# Nanobody variants against an Acinetobacter DUF1795 protein

A glutamine on a β-strand, able both to donate and to accept hydrogen bonds, marks this site on the DUF1795 domain-containing protein from Acinetobacter. The site also includes several glutamates and a small hydrophobic loop.

Target: MKKYELEISYPHQEEDEAEQLGSLSAEEILSTFKSINWQQLRILQLQMQAAITTFTVTDSDTEQSIQITLNELAPSGQLEFRLESDIEVEAQHKILGLFSLKNKDYVSFRSLTMSQVQQYLMTFLNEDLDSLKTQYQSGHSVSPISAASKA

Starting nanobody: EVQLVESGGGLVQPGGSLRLSCAASGFTIGSYSMSWVRQAPGKGLEWIGRISRSGTTDYNPSLKSLVTISRDNSKNTLYLQMNSLRAEDTATYYCARDLGGPSKPFLGALDYWGQGTTVTVSS

Structure prediction before any mutation:
């Protein structure tokens, strides 16, 4: 059956103490994500200033990964997630980010709510990479790129 | 705004050494992990190594003996020292802010990149 590897790094841990949660099903990955008290972790990230929380899921067959992190500097009281990946897309010649200059680009999403990041996680766990790629490319063809770095 | 600017590239003879700099603005480099990545002509991106917020370094095993990463938090500047350079080290070198967790390098977790500085190793 379909299996995934999960790594979770918490703000209070030394960098080499990340939790390695081995061969897990898609349902176990999603359950684990939902069980985490993300608001408490956001507060802890701000207090420690030394580490961000990372939630990294790797497909055991393809070895492709997504990584979910919190933007600790998001407006007060809000959970704002980032999703990064090693899922490659063809470089776009319009307003693709850094990777349009470098031959490769990677699926990523910023400024995500809890609901949005769960949906993207589920899409990855359903192995629907084409949908992830399409959503990424659509956001970079018409929508402005997030201005979070400016605010 | 976040900006990273690499400098120090150029032409160097085989066996030579070179130190690259990465000046950061818009954020404090000591608050994040920072990575160096390179891209040889016609090749894919190759992660070189990173330095964590605590100052711990982690390197690509194939390059570990050739490179040293350091930073100067008072100047908000990251450095890459390269020694015993060979023709295959010819590449564009980038610094990047690294959001990744502590285990393996993860190129997709590099959220801001510099424009790169070119190193050419040629006799």
């Amino acid at each position: 059956m379909k299996k995934y590897e999960l790594e979770i790094s918490y703000p209070h841990q030394e960098e080499d103490e990340a939790e390695q949660l081995g061969s897990l099903s898609a349902e176990e990955i999603l359950s684990t994500f939902k069980s985490i008290n993300w608001q408490q972790l956001r507060i802890l990230q701000l207090q420690m200033q030394a580490a961000i929380t990372t939630f990294t899921v790797t497909d055991s067959d393809t070895e492709q990964s997504i990584q979910i992190t919190l933007n600790e500097l998001a407006p007060s009281g809000q959970l704002e997630f980032r999703l990064e990946s090693d899922i490659e897309v063809e470089a776009q010649h319009k307003i693709l980010g850094l990777f349009s200059l470098k031959n490769k680009d990677y699926v990523s999403f910023r400024s995500l709510t809890m609901s949005q990041v769960q949906q993207y996680l589920m899409t990855f766990l359903n192995e629907d990479l084409d949908s992830l790629k399409t959503q990424y490319q659509s956001g970079h063809s018409v929508s402005p790129i997030s201005a979070a770095s400016k605010a | 705004e976040v900006q990273l600017v690499e400098s120090g590239g150029g032409l160097v003879q085989p066996g030579g050494s070179l130190r690259l700099s990465c000046a950061a603005s818009g954020f404090t480099i000591g608050s994040y992990s920072m990575s160096w990545v390179r891209q040889a002509p016609g090749k894919g991106l190759e992660w070189i190594g990173r330095i964590s917020r605590s100052g711990t370094t982690d390197y690509n095993p194939s390059l570990k003996s050739l490179v040293t990463i350091s930073r100067d938090n008072s100047k908000n500047t990251l450095y890459l020292q390269m020694n015993s350079l060979r023709a295959e080290d010819t590449a564009t070198y980038y610094c990047a802010r690294d959001l990744g967790g502590p285990s393996k390098p993860f190129l997709g977790a590099l959220d801001y990149w510099g424009q790169g500085t070119t190193v050419t190793v040629s006799s």

All structures and outcomes here are computed predictions, and none has been checked by experiment. Numbering is sequential along each chain and follows no antibody scheme.

At the start, the binder relies mainly on CDR3. Its Leu99 rests on target Ile52 and Arg82, Pro102 meets target Glu15 and Ala18, Ser103 hydrogen-bonds to target Glu7, and Phe106 covers the patch around target Gln67. Each candidate edits the incumbent, the best binder so far, and is compared with it.

## 1. Ser103→Tyr/Ala109→Asn

Variant Ser103→Tyr/Ala109→Asn, modelled against the target, shows a large loss in affinity. Binder Ser103 bonds to target Glu7, and Ala109 grazes target Gln67 and Glu84. Larger side chains may not fit, but the candidate has no reliable pose to confirm this.

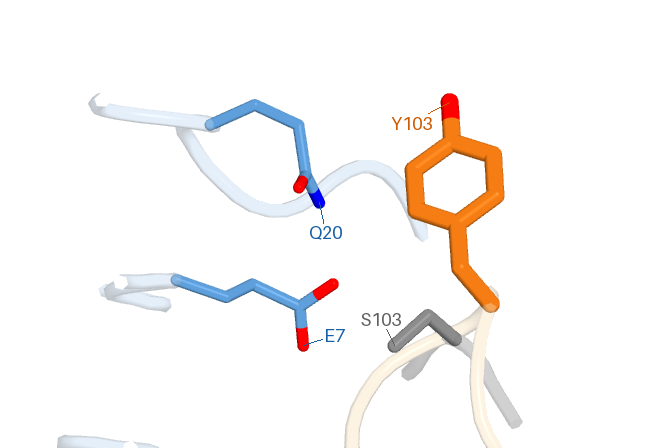
Ser103→Tyr near target Glu7 and Gln20, with the old side chain gray, the new one orange and target residues blue. Throughout, dashed lines are the polar contacts of just the one model drawn; some don't hold up in repeat predictions, and the text doesn't count them.

## 2. Ser52→Thr/Gly100→Asp

For Ser52→Thr/Gly100→Asp, the prediction is that binding worsens. Binder Ser52, in CDR2, lightly touches target Glu15, while Gly100 skims target Thr54 and Gln67. The new residues cannot be placed with confidence, leaving the cause open.

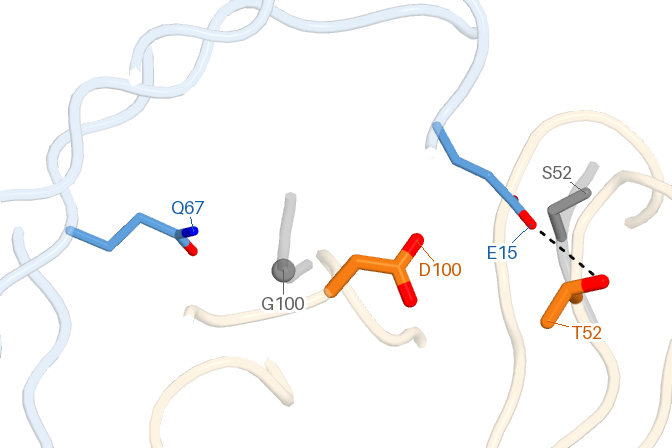
Ser52→Thr/Gly100→Asp with target Glu15 and Gln67.

## 3. Gly100→Asp/Pro102→Gly

Under Gly100→Asp/Pro102→Gly, predicted affinity hardly moves. Both new residues make only glancing contacts, and the proline's packing disappears. In a shifted pose, binder Tyr32 gains target Ala50 while Leu99 leaves target Arg82, so gains and losses may cancel. The start remains the incumbent.

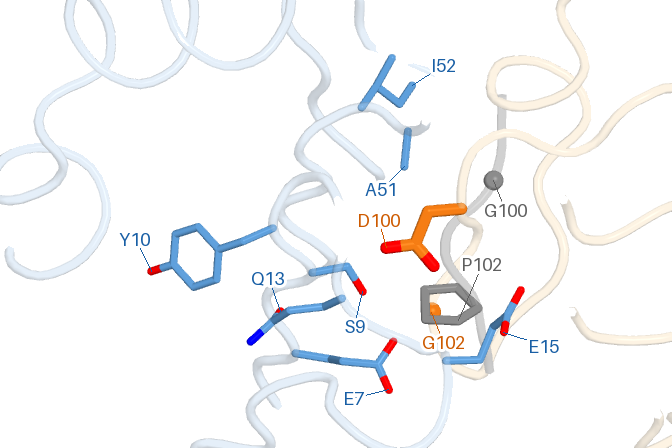
Gly100→Asp/Pro102→Gly with target Glu7, Ser9 and Glu15.

## 4. Arg53→Lys/Leu107→His

Variant Arg53→Lys/Leu107→His shows a loss in predicted affinity. Binder Arg53, in CDR2, brushes target Glu15, and Leu107, in CDR3, brushes target Tyr106. Without a dependable new pose, such faint contacts do not explain the loss.

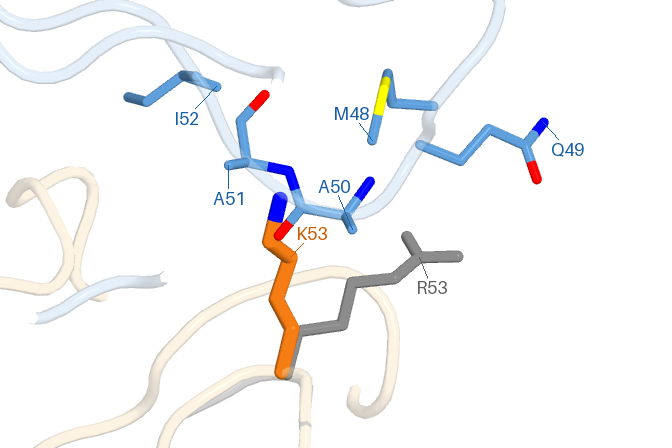
Arg53→Lys, laid onto the incumbent's pose, beside target Met48 through Ile52.

## 5. Pro102→Tyr/Phe106→Tyr

With Pro102→Tyr/Phe106→Tyr, binding is expected to worsen. Binder Phe106 lies against target Ser65, Gln67, Ser85 and Asp86, where an added hydroxyl could be hard to bury. A tyrosine replacing the proline might also crowd target Glu15, though the pose is uncertain.

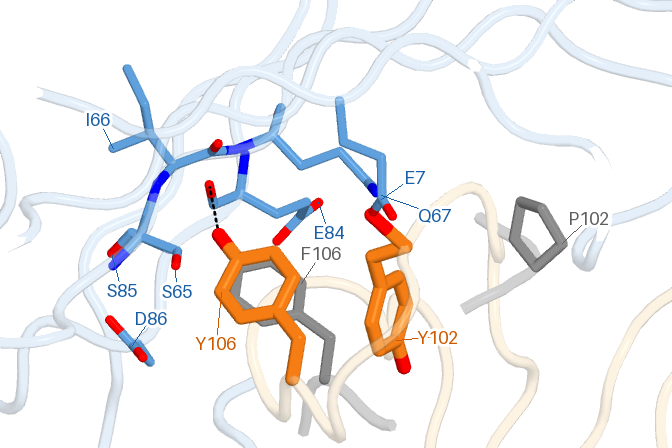
Pro102→Tyr/Phe106→Tyr with target Glu7, Ser65, Gln67 and Asp86.

## 6. Ala109→Trp/Asp111→Glu

Under Ala109→Trp/Asp111→Glu, computed affinity drops steeply. Binder Ala109 just reaches target Gln67 and Glu84, and Asp111 just reaches target Arg110. No trustworthy pose emerges, but swapping a methyl group for an indole seems the more disruptive change.

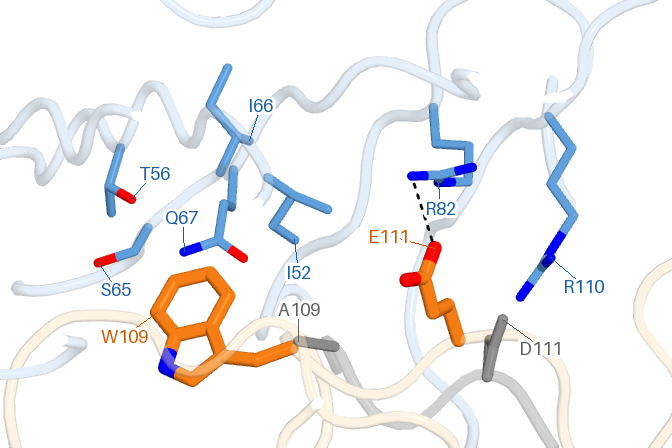
Ala109→Trp/Asp111→Glu with target Gln67, Arg82 and Arg110.

## 7. Gly108→Ser/Ala109→Trp

Variant Gly108→Ser/Ala109→Trp shows a large predicted loss in affinity. Binder Gly108 skims target Glu84, Ser85 and Tyr106, and the edited loop cannot be placed reliably. A second loss involving Trp109 suggests limited room, although that edit is never isolated.

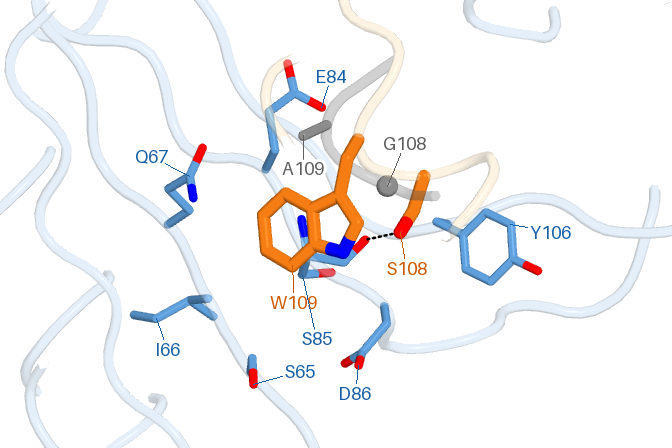
Gly108→Ser/Ala109→Trp with target Gln67, Glu84, Ser85 and Tyr106.

## 8. Gly30→Ser/Gly100→Ser

For Gly30→Ser/Gly100→Ser, the prediction is that binding improves. Binder position 30, in CDR1, has no steady contact either way, and Ser100 grazes target Thr54 and Gln67 as glycine does.

The gains lie elsewhere: binder Arg53 bonds to the target Ile52 backbone, the Leu99 backbone bonds to target Gln67, and Pro102 meets target Glu7. Serine is less flexible than glycine and may steady the loops. Both edits carry forward.

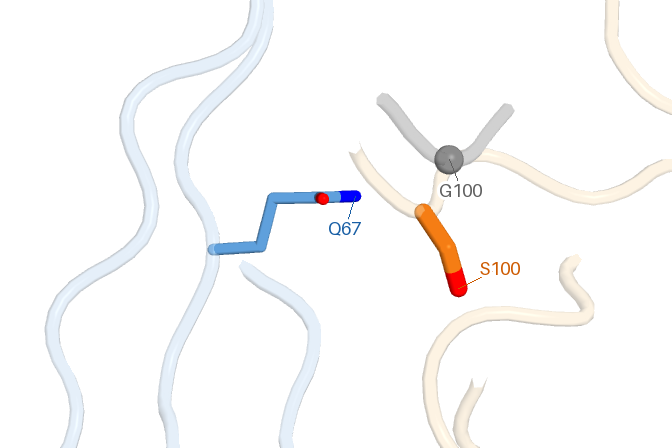
Gly100→Ser beside target Gln67.

## 9. Gly101→Tyr/Ala109→Leu

Under Gly101→Tyr/Ala109→Leu, modelled affinity moves downward. Binder Tyr101 trades glycine's backbone bond to target Gln67 for contacts with target Glu15 and Asp16, while Leu109 presses on target Gln67 and Glu84. The pose shifts, and binder Tyr32 and Arg53 lose their hold on target Ile52, which may outweigh the added packing.

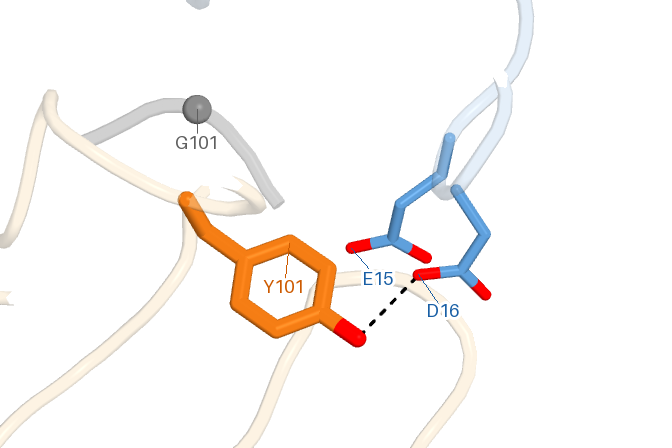
Gly101→Tyr with target Glu15 and Asp16, the old binder laid onto the new pose.

## 10. Ser52→Arg/Ser100→Phe

Variant Ser52→Arg/Ser100→Phe shows a large loss in computed affinity. In the incumbent, Ser52 hydrogen-bonds to target Glu15, and Ser100 sits by target Thr54 and Gln67. Added bulk may override any attraction between arginine and glutamate, but the new pose is unresolved.

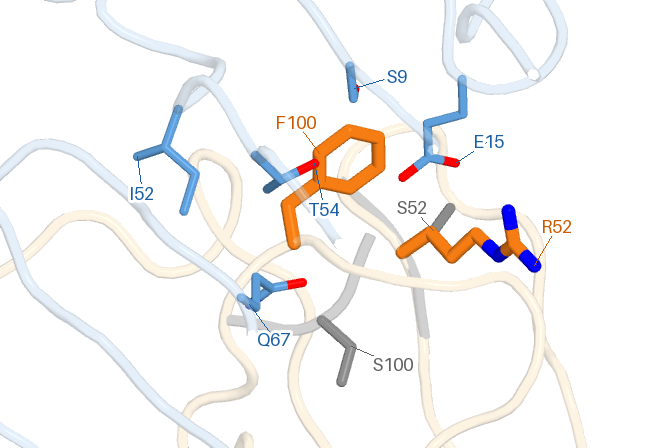
Ser52→Arg/Ser100→Phe, laid onto the incumbent's pose, with target Glu15, Thr54 and Gln67.

## 11. Tyr32→Trp/Lys104→Arg

With Tyr32→Trp/Lys104→Arg, predicted binding roughly holds. Binder Trp32 keeps the packing on target Ile52 but lacks tyrosine's bond to target Glu72. Arg104 gives up lysine's bonds to target Glu63 and Ser65 as the pose shifts. These bonds appear dispensable, and neither edit is kept.

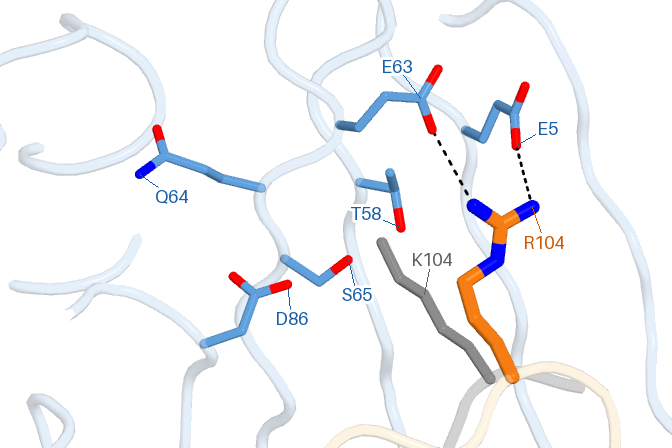
Lys104→Arg with target Thr58, Glu63 and Ser65.

## 12. Ser31→Arg/Leu107→Met

Under Ser31→Arg/Leu107→Met, expected affinity stays about level. Binder position 31 moves its hydrogen bond from the backbone of target Gln49 to that of Gln45. Met107 lies on target Tyr106 as leucine does. Both look like even exchanges, and the incumbent stays.

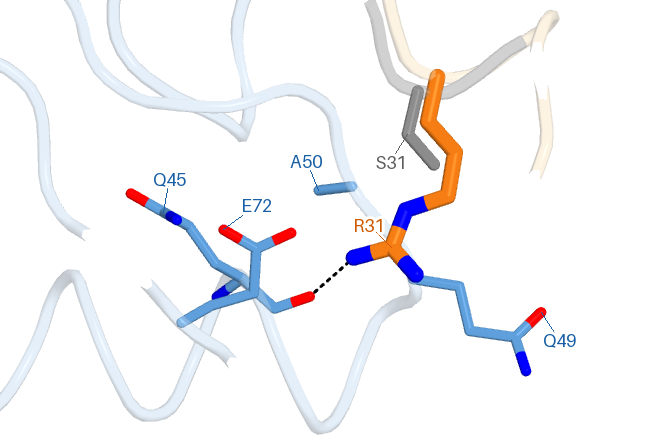
Ser31→Arg with target Gln45, Gln49 and Ala50.

## 13. Leu99→Asn/Pro102→Gly

Variant Leu99→Asn/Pro102→Gly shows a gain in predicted affinity. Binder Asn99 replaces leucine's packing on target Ile52, Arg82 and Glu84 with a backbone bond to Arg82, and Gly102 only skims the surface that proline covers.

The pose shifts, bringing binder Arg53 onto target Ala50 and Phe106 onto target Thr56, while binder Tyr32 and Ser52 lose contacts. Since both edited positions give up packing, the repositioning may account for the gain. Both edits carry forward.

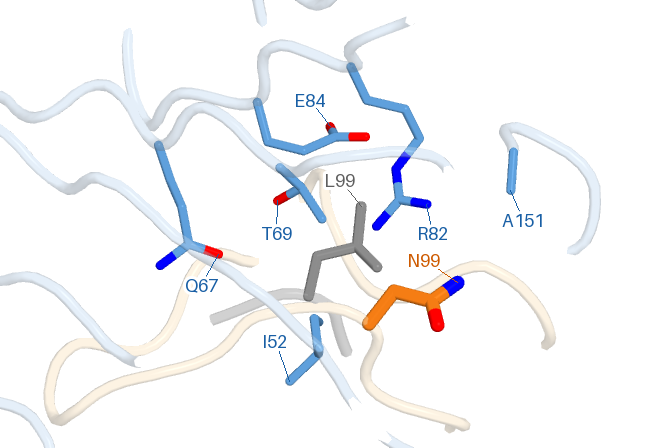
Leu99→Asn with target Ile52, Gln67, Arg82 and Glu84.

## 14. Leu110→Arg/Tyr112→Trp

For Leu110→Arg/Tyr112→Trp, the prediction is that binding worsens greatly. Neither original CDR3 residue has a steady contact, whereas binder Arg110 lies on target Glu84 and Tyr106, and Trp112 on target Arg82. The likely cost is a changed pose, in which binder Arg53 leaves target Ala50 and Asn99 loses its backbone bond.

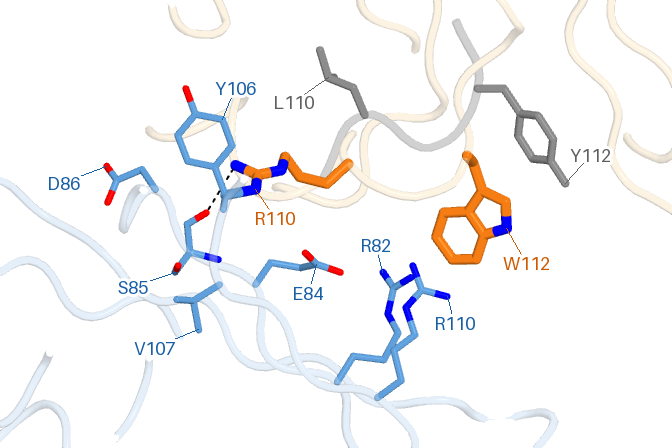
Leu110→Arg/Tyr112→Trp with target Arg82, Glu84 and Tyr106.

## 15. Ser54→His/Asn99→Leu

Under Ser54→His/Asn99→Leu, computed affinity moves upward. Binder His54, in CDR2, rests on target Glu14 as serine does, perhaps offering more surface. The restored Leu99 packs against target Arg82 in place of the backbone bond.

As the pose shifts, binder Arg53 gains packing on target Ile52, though it and binder Ser33 lose hydrogen bonds. Neither edit can take sole credit, and both enter the incumbent.

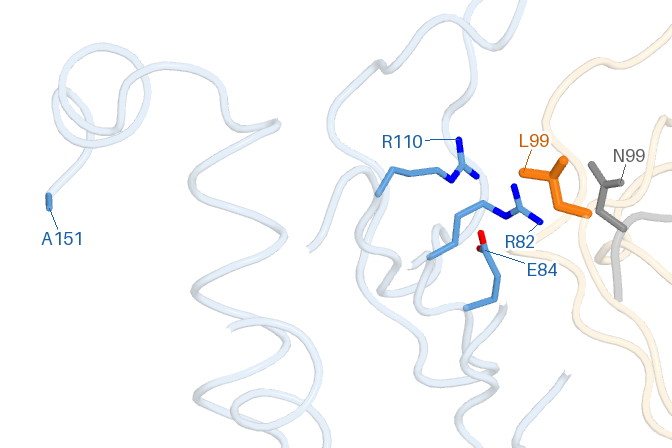
Asn99→Leu with target Arg82, Glu84 and Arg110.

## 16. His54→Ser/Ala109→Leu

Variant His54→Ser/Ala109→Leu shows a large loss in modelled affinity. Binder Ser54 only brushes target Glu14, and position 109 moves from target Glu84 to Thr69. Binder Arg53 loses its packing, and Gly101 its bond to target Gln67, suggesting that leucine may push the binder out of place.

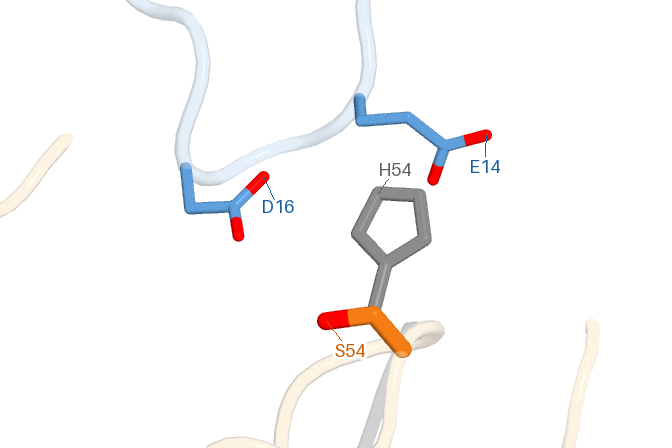
His54→Ser with target Glu14 and Asp16, the old binder laid onto the new pose.

## 17. Ser52→Thr/His54→Ser

With Ser52→Thr/His54→Ser, binding is predicted to worsen. Binder Thr52 retains a hydroxyl yet loses serine's bond and packing with target Glu15, while Ser54 gives up the packing on target Glu14. CDR2 appears to loosen from this acidic stretch.

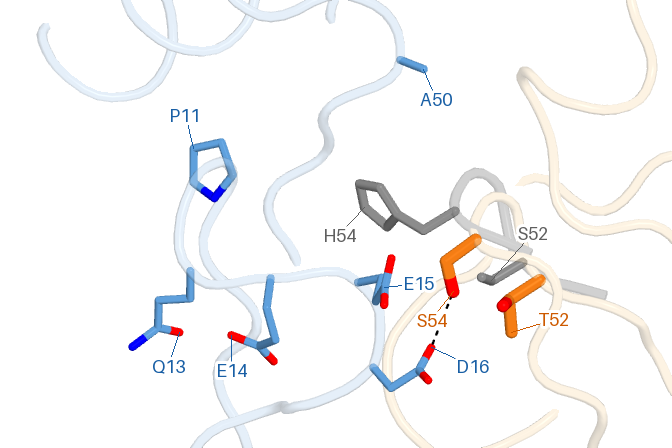
Ser52→Thr/His54→Ser with target Glu14, Glu15 and Asp16.

## 18. Ser52→His/Gly101→Phe

Under Ser52→His/Gly101→Phe, predicted affinity falls sharply. Binder Phe101 keeps the backbone bond to target Gln67 and adds packing on target Ile52 and Thr54. His52, however, loses serine's bond to target Glu15, a plausible cause that this pair does not isolate.

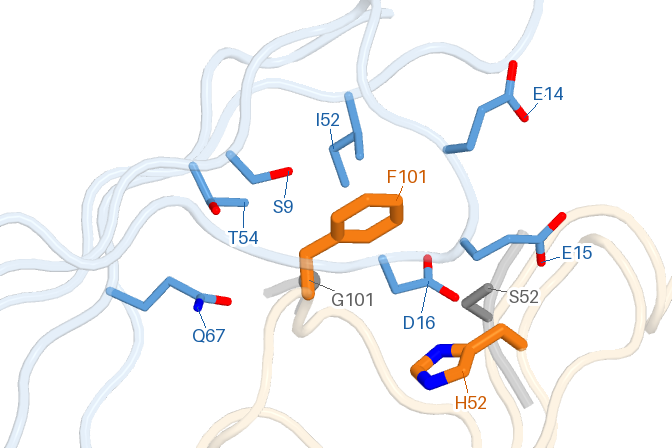
Ser52→His/Gly101→Phe with target Glu15, Ile52, Thr54 and Gln67.

## The final design

Candidate 15 is the best overall, with predicted binding far better than the start's and a moderately confident interface. Its net edits are Gly30→Ser/Ser54→His/Gly100→Ser/Pro102→Gly.

Final nanobody: EVQLVESGGGLVQPGGSLRLSCAASGFTISSYSMSWVRQAPGKGLEWIGRISRHGTTDYNPSLKSLVTISRDNSKNTLYLQMNSLRAEDTATYYCARDLSGGSKPFLGALDYWGQGTTVTVSS

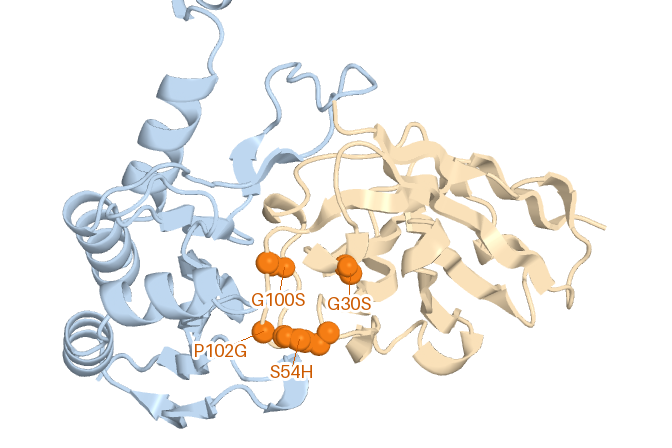
The final complex, with the target pale blue, the binder pale orange and side chains that differ from the start as orange spheres.

## What this target wants

The predictions favor a polar CDR2 against the target's acidic stretch. Binder Ser52 offers a small hydroxyl to target Glu15, while binder His54 and Thr56 engage target Glu14. The long side chain of binder Arg53 lies across target Ala50 and Ile52 and forms a salt bridge with target Glu72, despite the like charge of target Arg82 nearby.

In CDR3, they favor hydrophobic anchors among small residues. Binder Leu99 rests on target Arg82, Phe106 on the strands around target Gln67 and Glu84, and Leu107 on target Tyr106. Binder Gly101 bonds through its backbone to target Gln67, Ser103 bonds to target Glu7, and Ala109 fits against target Glu84.

The main thing to avoid is added bulk at binder positions 52, 101 and 109. Every candidate that enlarges one of them loses predicted affinity, although always alongside a second edit. New contacts are best judged by what happens to the rest of the interface.